Side-chain swaps in a minibinder against excinuclease ABC subunit B

The starting design is a 65-residue minibinder that lays two helices and a C-terminal loop across the strands and adjoining loops of its target, excinuclease ABC subunit B. All structures and binding outcomes here are computed predictions, not laboratory measurements.

Target sequence, which may be a single domain: MRIAIAFLLLASPAAAWEFSASPICTLTDTSAAGDITVTYDPAMTEYAVTVTLPEGQWPSDLTFGMAFANDRPLSIQTDRHVISPDGRSITVKDRGFGNVLNGLEFNTRAYAMLGDTTVGFDLTDIGPAITAFRNCPAANLA

Starting binder sequence: QEVIEYDPNMSYEEFLAMIKEASKKYPDEDILKLFKAHMKKNEELRKKGGKSKKDKDDYSFFDDQ

Predicted starting complex, target first:
Amino acid sequence: MRIAIAFLLLASPAAAWEFSASPICTLTDTSAAGDITVTYDPAMTEYAVTVTLPEGQWPSDLTFGMAFANDRPLSIQTDRHVISPDGRSITVKDRGFGNVLNGLEFNTRAYAMLGDTTVGFDLTDIGPAITAFRNCPAANLA
Amino acid sequence: QEVIEYDPNMSYEEFLAMIKEASKKYPDEDILKLFKAHMKKNEELRKKGGKSKKDKDDYSFFDDQ
């Protein structure tokens, strides 16, 4: 499913990547296809990515994946995902998110995939927000 | 070419190089199908036991910082 089709149909809310430093470092995109939030909590040294469906539920399946296209493609997977009690959100946490952040920064499309369910994201406007995100978590803990 | 197909014999690096070139000329839905096929192949290898650590690369979300 391509976002270009949504352009023809409705005045979709503008998909806009945003950064917030509070309460923890947060990088977010909200769209009709779904929401993605990446967080970093420097007190816990913990990154998380959460993808929330606009409706319905993530299926139960073994492998959650993210894929990134097109300039520096990447395909990453895990079996450590957690689905929220209402089924709408899927979360992966870890101490390092270099692959996720590189995938988001250097490509134009991202996908989150579990079973037959896929959410796609447009990355073309992510630059300022992801730059702020990388600088926020004193991930730069120098 | 009316359909681009996944080649399960590609290494991970070969797969990514193919995706980079294909994304210049194929629509997003075709590119997504390739990613899905790649993920399913790796999941099947994992299920067949004693495999996973082959490519060591990277299917991992995680890098230790």

The binder's first helix runs along target residues Asn70 to Ser75. Its second helix sets Leu32, Phe35 and Met39 against a target surface that includes Ala67, Tyr111 and Met113, while binder Asp28 forms a salt bridge with target Arg109. In the binder's loop, Phe61 occupies a largely hydrophobic pocket around target Phe64, Met66, Ile76, Val92 and Val100. All swaps are in the binder, and each candidate is made from and compared with the current lead, initially the starting design.

1. The candidate p.Phe15Leu/p.Lys20Thr alters the first helix, where Phe15 grazes target Ser75 and Lys20 rests on target Asp71 and Pro73. Introduced into this binder, the pair is a large setback for predicted binding and is dropped. No reliable pose emerges. Phe15 makes so little contact that any role it has may lie in supporting the binder's fold.

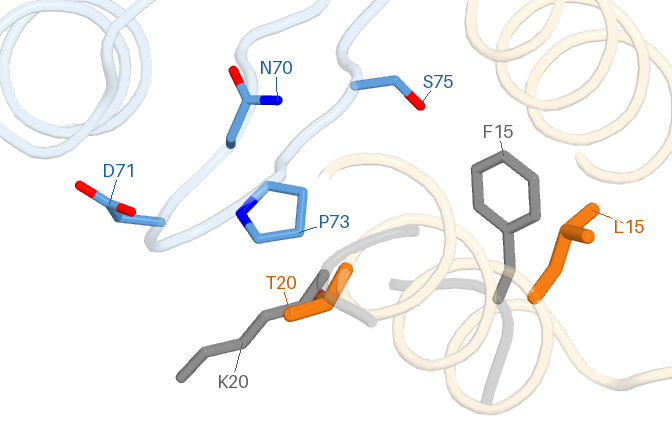
The swaps p.Phe15Leu/p.Lys20Thr near target Asn70, Asp71, Pro73 and Ser75, with old side chains gray, new ones orange and target residues blue. Each close-up shows one of several predicted models, with close polar atoms joined by dashes; the description keeps to bonds found in a majority of the models.

2. In the second helix, p.Leu32Gly/p.Phe35His replaces a leucine lying on target Tyr111, Met113 and Thr118 and a phenylalanine covering target Ala67 to Ala69 and Ser75. Put simply, the binder is predicted to stick far less tightly, and the current lead stays. The complex cannot be modelled with confidence. Both swaps remove hydrophobic surface, a plausible cause, and glycine may also loosen the helix.

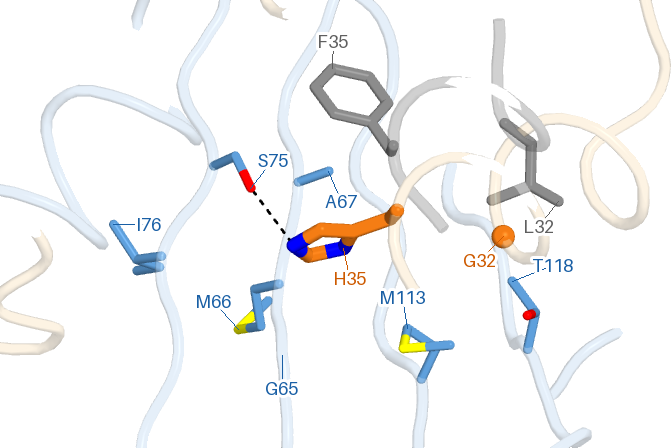
The swaps p.Leu32Gly/p.Phe35His near target Ala67, Ser75, Met113 and Thr118.

3. The candidate p.Phe15Gln/p.Lys36Ala replaces the ring near target Ser75 and a second-helix lysine hydrogen-bonded to target Thr118. Following these swaps, the target is expected to be bound far worse than by the current lead, and neither is kept. The binder's placement is uncertain. Phe15 again comes under suspicion, although the lost lysine could contribute.

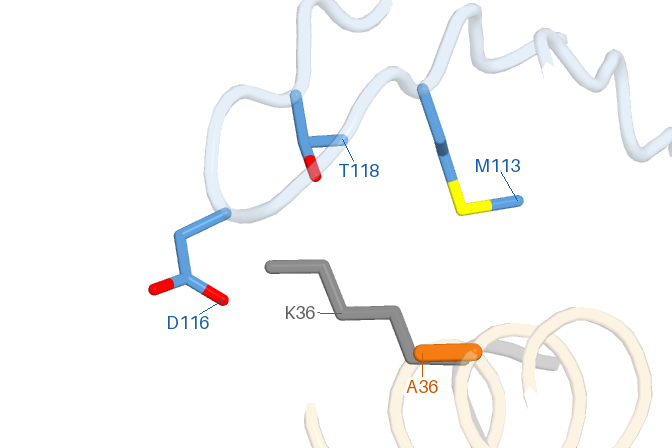
The swap p.Lys36Ala near target Met113, Asp116 and Thr118.

4. In the loop, p.Tyr59Ser/p.Gln65His changes a tyrosine resting on target Gln77 and a terminal glutamine with no lasting contact. The pair appears to have little effect on modelled binding and is not adopted. Ser59 only brushes the target, and His65 stays free. Binder Arg46 loses its hydrogen bond to target Thr63, while binder Phe35 reaches target Met113 and binder Asn42 bonds to target Gln77, so gains may offset losses.

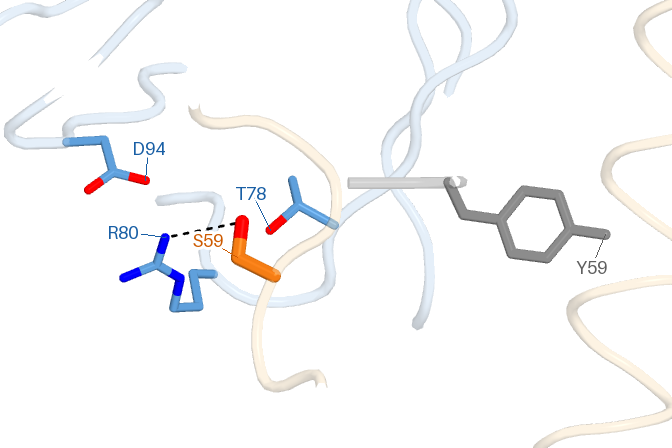
The swap p.Tyr59Ser near target Thr78, Arg80 and Asp94, with the old binder laid onto the new pose.

5. The candidate p.Phe61Gly/p.Asp63Gly removes the loop's pocket-filling ring and an aspartate touching target Gly96 and Gly98. Introducing both glycines roughly keeps the predicted affinity, and the current lead stands. The backbones of Gly61 and Gly63 hydrogen-bond to target Asn99 and Asp94, respectively. Binder Phe62 moves onto target Phe64 and Met66, suggesting that the neighbouring ring can take over the pocket.

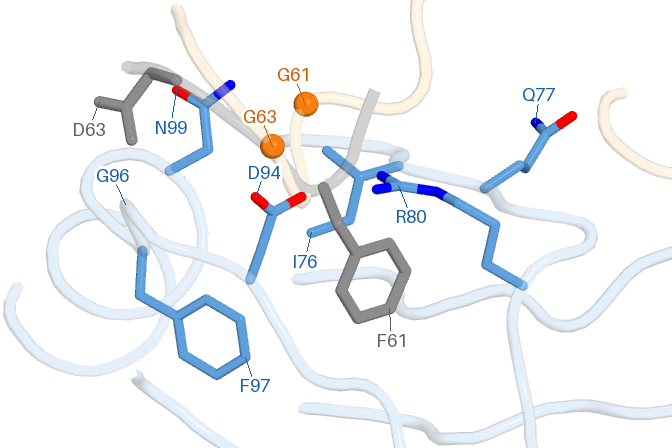
The swaps p.Phe61Gly/p.Asp63Gly near target Ile76, Gln77, Asp94 and Asn99.

6. The candidate p.Pro27Asn/p.Met39Asp changes a proline between the helices, without stable target contact, and a second-helix methionine lying on target Thr63, Gln77 and Met113. In this binder, the pair is a large setback for computed binding and is discarded. Asn27 stays clear of the target. Asp39 hydrogen-bonds to target Ser75 and Gln77, but binder His38 loses its bond to that serine. The new bonds probably cannot repay the cost of putting a charge where methionine packed.

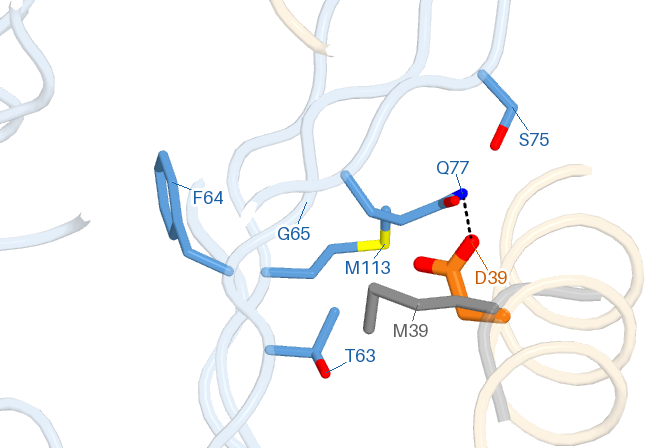
The swap p.Met39Asp near target Thr63, Ser75, Gln77 and Met113.

7. The candidate p.Leu32Ile/p.Lys36Val revisits the leucine on target Tyr111, Met113 and Thr118 and the lysine bonded to target Thr118. Put simply, the binder is predicted to stick more tightly, and this candidate becomes the current lead. Ile32 retains target Tyr111 and Thr118, Val36 covers target Met113, and binder Asp28 gains a hydrogen bond to target Tyr111. Compact hydrophobic side chains seem to suit this patch, although neither swap can be credited alone.

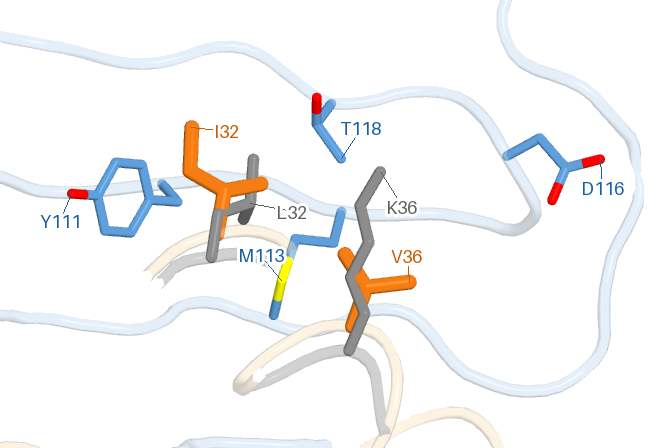
The swaps p.Leu32Ile/p.Lys36Val near target Tyr111, Met113, Asp116 and Thr118.

8. The candidate p.Leu16Trp/p.Glu43Tyr alters both helices. Leu16 sits against target Pro73 and Leu74, while Glu43 touches target Thr63, close to the like charge of target Asp61. Following these swaps, the target is expected to be bound far worse than by the current lead, so both are dropped. No dependable pose is available to explain this, but tryptophan may be too bulky for the leucine's place.

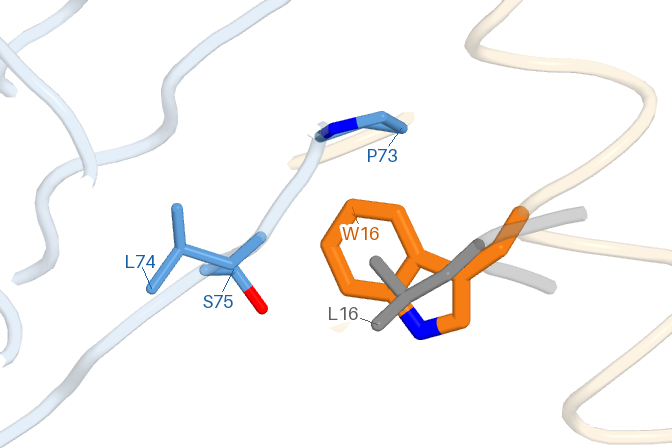
The swap p.Leu16Trp near target Pro73, Leu74 and Ser75.

9. The candidate p.His38Thr/p.Tyr59Ser replaces a second-helix histidine hydrogen-bonded to target Ser75 and the loop tyrosine on target Gln77. The pair appears to impair modelled binding and is not kept. Thr38 scarcely reaches target Ser75, and Ser59 makes no persistent contact. Since p.Tyr59Ser is tolerated in candidate 4, the lost histidine bond is the likelier cause.

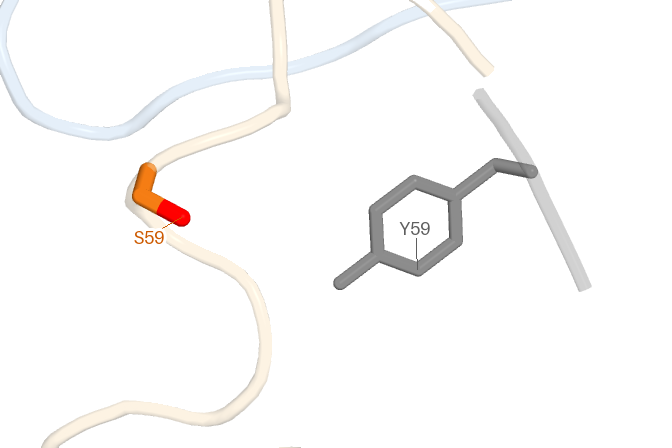
The swap p.Tyr59Ser, with the old binder laid onto the new pose and no target residue close enough to draw.

10. The candidate p.Glu43Leu/p.Asp64Tyr removes two acids, one on target Thr63 near Asp61 and the other in the loop, skimming target Gly98 and Asn99. Introducing the pair leaves predicted affinity about the same, and the current lead stays. Leu43 rests on target Leu62, while Tyr64 remains peripheral. The like-charge pairing at position 43 therefore seems to cost little.

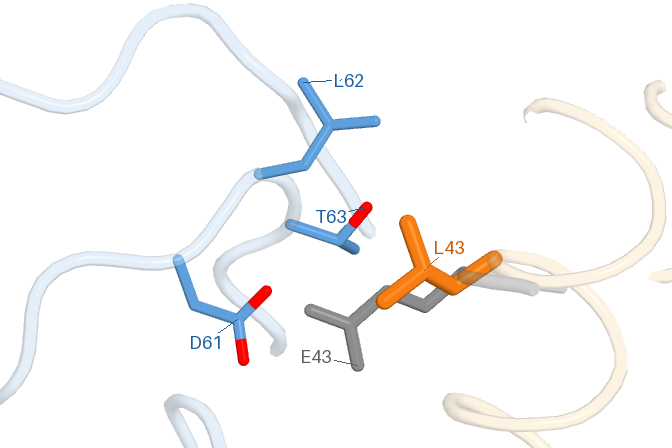
The swap p.Glu43Leu near target Asp61, Leu62 and Thr63.

11. The candidate p.Asp63Thr/p.Asp64Tyr changes adjacent loop residues. Asp63 lies on target Gly96 near the like-charged target Asp94, and Asp64 lightly touches target Gly98 and Asn99. Introduced into this binder, the pair is a neutral change for predicted binding and is not carried forward. Thr63 forms backbone hydrogen bonds with target Phe97 and Gly98, and Tyr64 meets target Arg95 and Gly96. Lost packing elsewhere, including binder Phe62 on target Thr78, may cancel these gains.

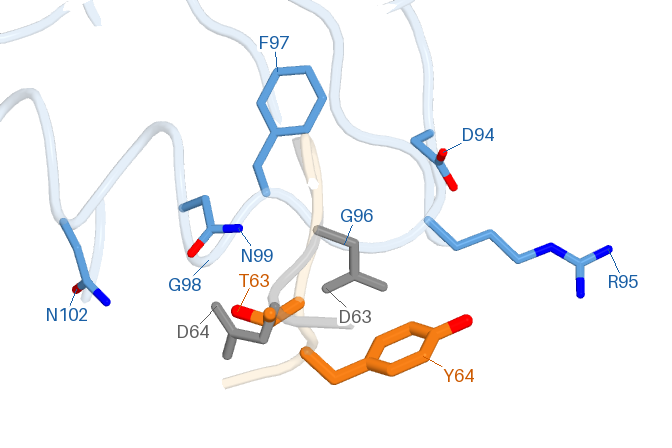
The swaps p.Asp63Thr/p.Asp64Tyr along target Asp94 to Asn99.

12. In the second helix, p.Met39Phe/p.Arg46Ala replaces the methionine on target Thr63, Gln77 and Met113 and an arginine just reaching target Thr63. Put simply, the binder is expected to stick less tightly, and the candidate is set aside. Phe39 spreads over target Gly65, Ala67, Ser75, Gln77 and Met113, while Ala46 has no stable contact. A rigid ring may fit less well than flexible methionine, although losing the arginine could also matter.

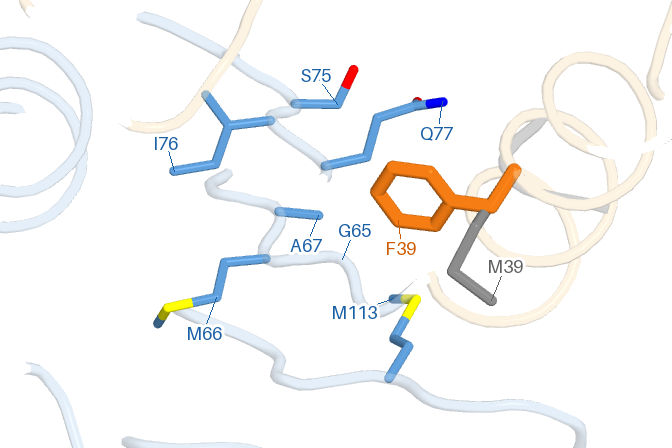
The swap p.Met39Phe near target Gly65, Ala67, Ser75, Gln77 and Met113.

13. The candidate p.Ile32Tyr/p.Phe35Ile changes the isoleucine on target Tyr111 and Thr118 and the ring on target Ala67, Phe68, Ser75, Tyr111 and Met113. Following these swaps, the target is predicted to be bound far worse than by the current lead, which is retained. No trustworthy pose results. Together with candidate 2, this suggests that the patch needs matching shapes as well as hydrophobic surface.

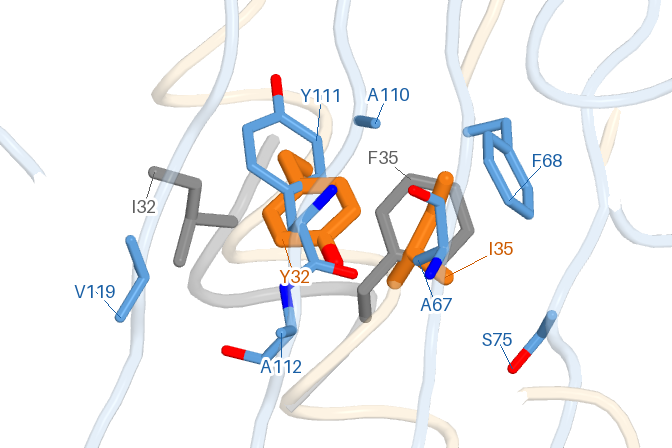
The swaps p.Ile32Tyr/p.Phe35Ile, laid onto the earlier design's pose, near target Ala67, Phe68, Ser75 and Tyr111.

14. The candidate p.Asp28Glu/p.Asp64Asn lengthens the second-helix acid that engages target Arg109 and Tyr111, and neutralises the loop acid beside target Gly98 and Asn99. The pair appears to improve modelled binding, and this candidate becomes the current lead. Glu28 preserves the salt bridge and hydrogen bond, Asn64 settles against target Asn99, and binder Phe62 gains a backbone hydrogen bond with target Val100. The longer reach, a better-seated loop or both may be responsible.

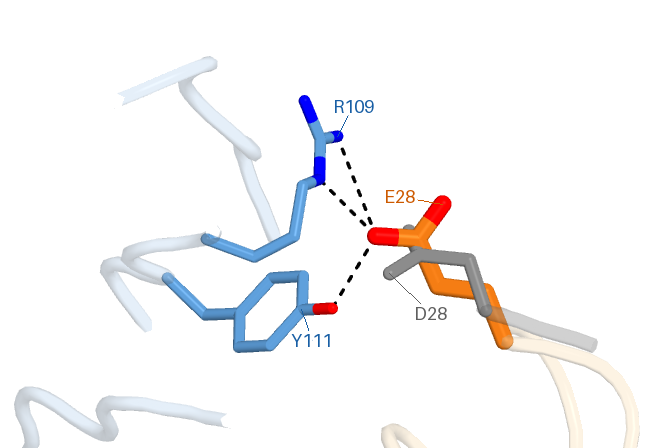
The swap p.Asp28Glu near target Arg109 and Tyr111.

15. The candidate p.Met39Phe/p.Asn64Ser replaces the methionine on target Thr63, Gln77 and Met113 and the asparagine on target Asn99. Introducing the pair lowers predicted affinity, and it is not kept. Phe39 lies on target Thr63 to Gly65 and Gln77, and Ser64 makes backbone bonds with target Gly98 and Asn99. Binder Ser60 and Phe62 lose backbone bonds to target Ser75 and Val100, respectively. With binder Arg46 retained this time, the ring at position 39 looks the likelier problem.

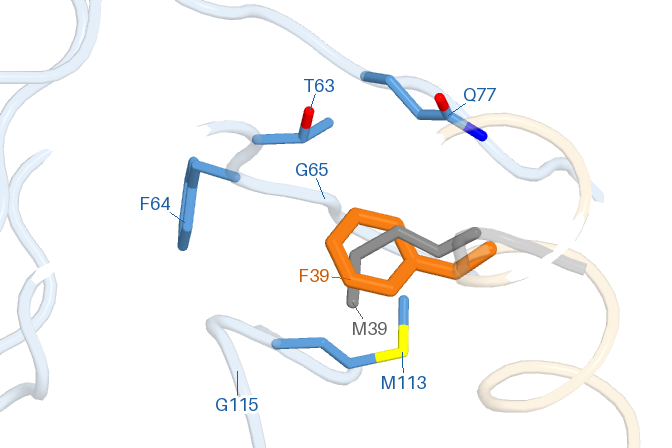
The swap p.Met39Phe near target Thr63, Phe64, Gly65 and Gln77.

16. The candidate p.Phe15Ala/p.Asp63Thr trims the first-helix ring that grazes target Ser75 and replaces the loop aspartate on target Gly96. In this binder, the pair is a large setback for computed binding and is discarded. Ala15 has no lasting contact, and the Thr63 backbone bonds to target Asn99. Binder Ile19, Val36 and Lys40 lose contact with target Pro73, Met113 and Asp116, respectively. Because p.Asp63Thr is tolerated in candidate 11, these losses suggest that Phe15 helps hold both helices in position.

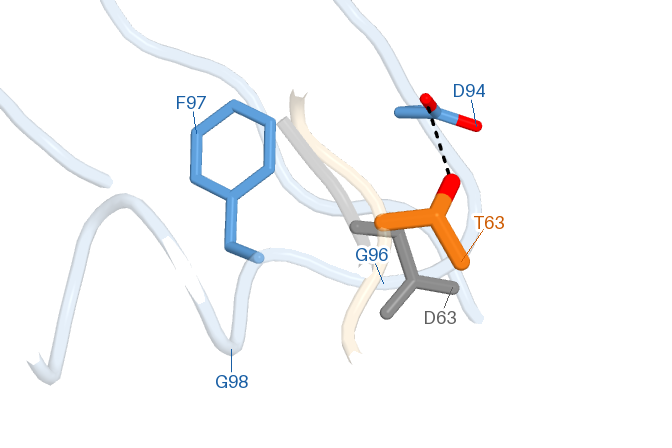
The swap p.Asp63Thr near target Asp94, Gly96, Phe97 and Gly98.

17. The candidate p.Asp63Ser/p.Asn64Ser changes the loop residues lying on target Gly96 and Asn99. Put simply, the binder is predicted to stick much as before, and the current lead stays. The Ser63 backbone bonds to target Asn99, Ser64 makes only glancing contact, and binder Tyr59 leaves target Gln77. The loop again seems able to rearrange at little cost.

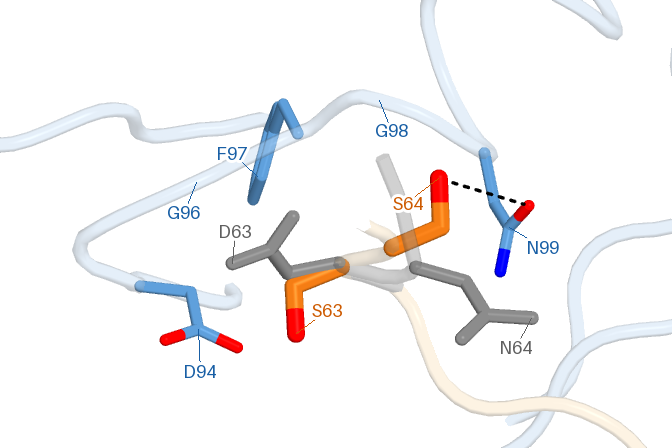
The swaps p.Asp63Ser/p.Asn64Ser near target Asp94 and Gly96 to Asn99.

The best design overall is candidate 14, which carries p.Asp28Glu/p.Leu32Ile/p.Lys36Val/p.Asp64Asn. It is predicted to bind better than the starting design, and its interface is modelled with confidence.

Final binder sequence: QEVIEYDPNMSYEEFLAMIKEASKKYPEEDIIKLFVAHMKKNEELRKKGGKSKKDKDDYSFFDNQ

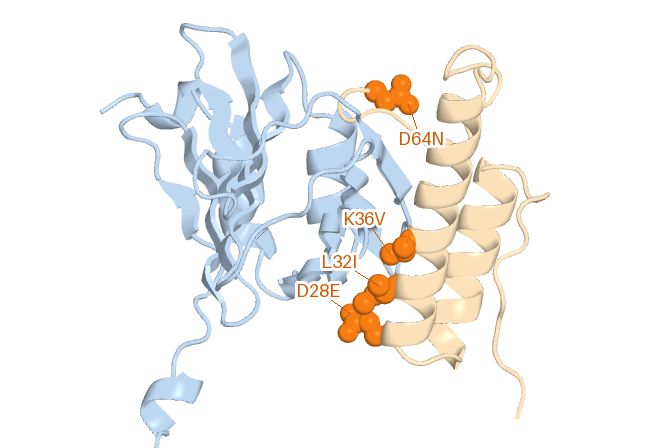
The whole final complex, with the target pale blue, the binder pale orange and side chains that differ from the start as orange spheres.

For this target, the predictions favor a closely fitted hydrophobic face on the binder's second helix, with Ile32, Phe35, Val36 and Met39 over target Ala67, Gln77, Tyr111 and Met113. Because every swap comes paired, preferences at single positions are inferences. They point to compact branched side chains at binder positions 32 and 36, a phenyl ring at 35 and a flexible nonpolar chain at 39. Polar contacts border this face, with binder Glu28, His38 and Lys40 meeting target Arg109, Ser75 and Asp116, respectively.

On the binder's first helix, the predictions favor keeping aliphatic Leu16 and Ile19 against target Pro73, and keeping Phe15 despite its slight contact. The binder's loop tolerates varied side chains at 59, 63 and 64, but appears to want a phenylalanine, at 61 or 62, in the pocket around target Phe64 and Met66. The predictions argue against shrinking binder Phe15 or His38, putting aspartate or phenylalanine at 39, substantially reshaping 32 and 35 together, or combining bulky aromatics at 16 and 43.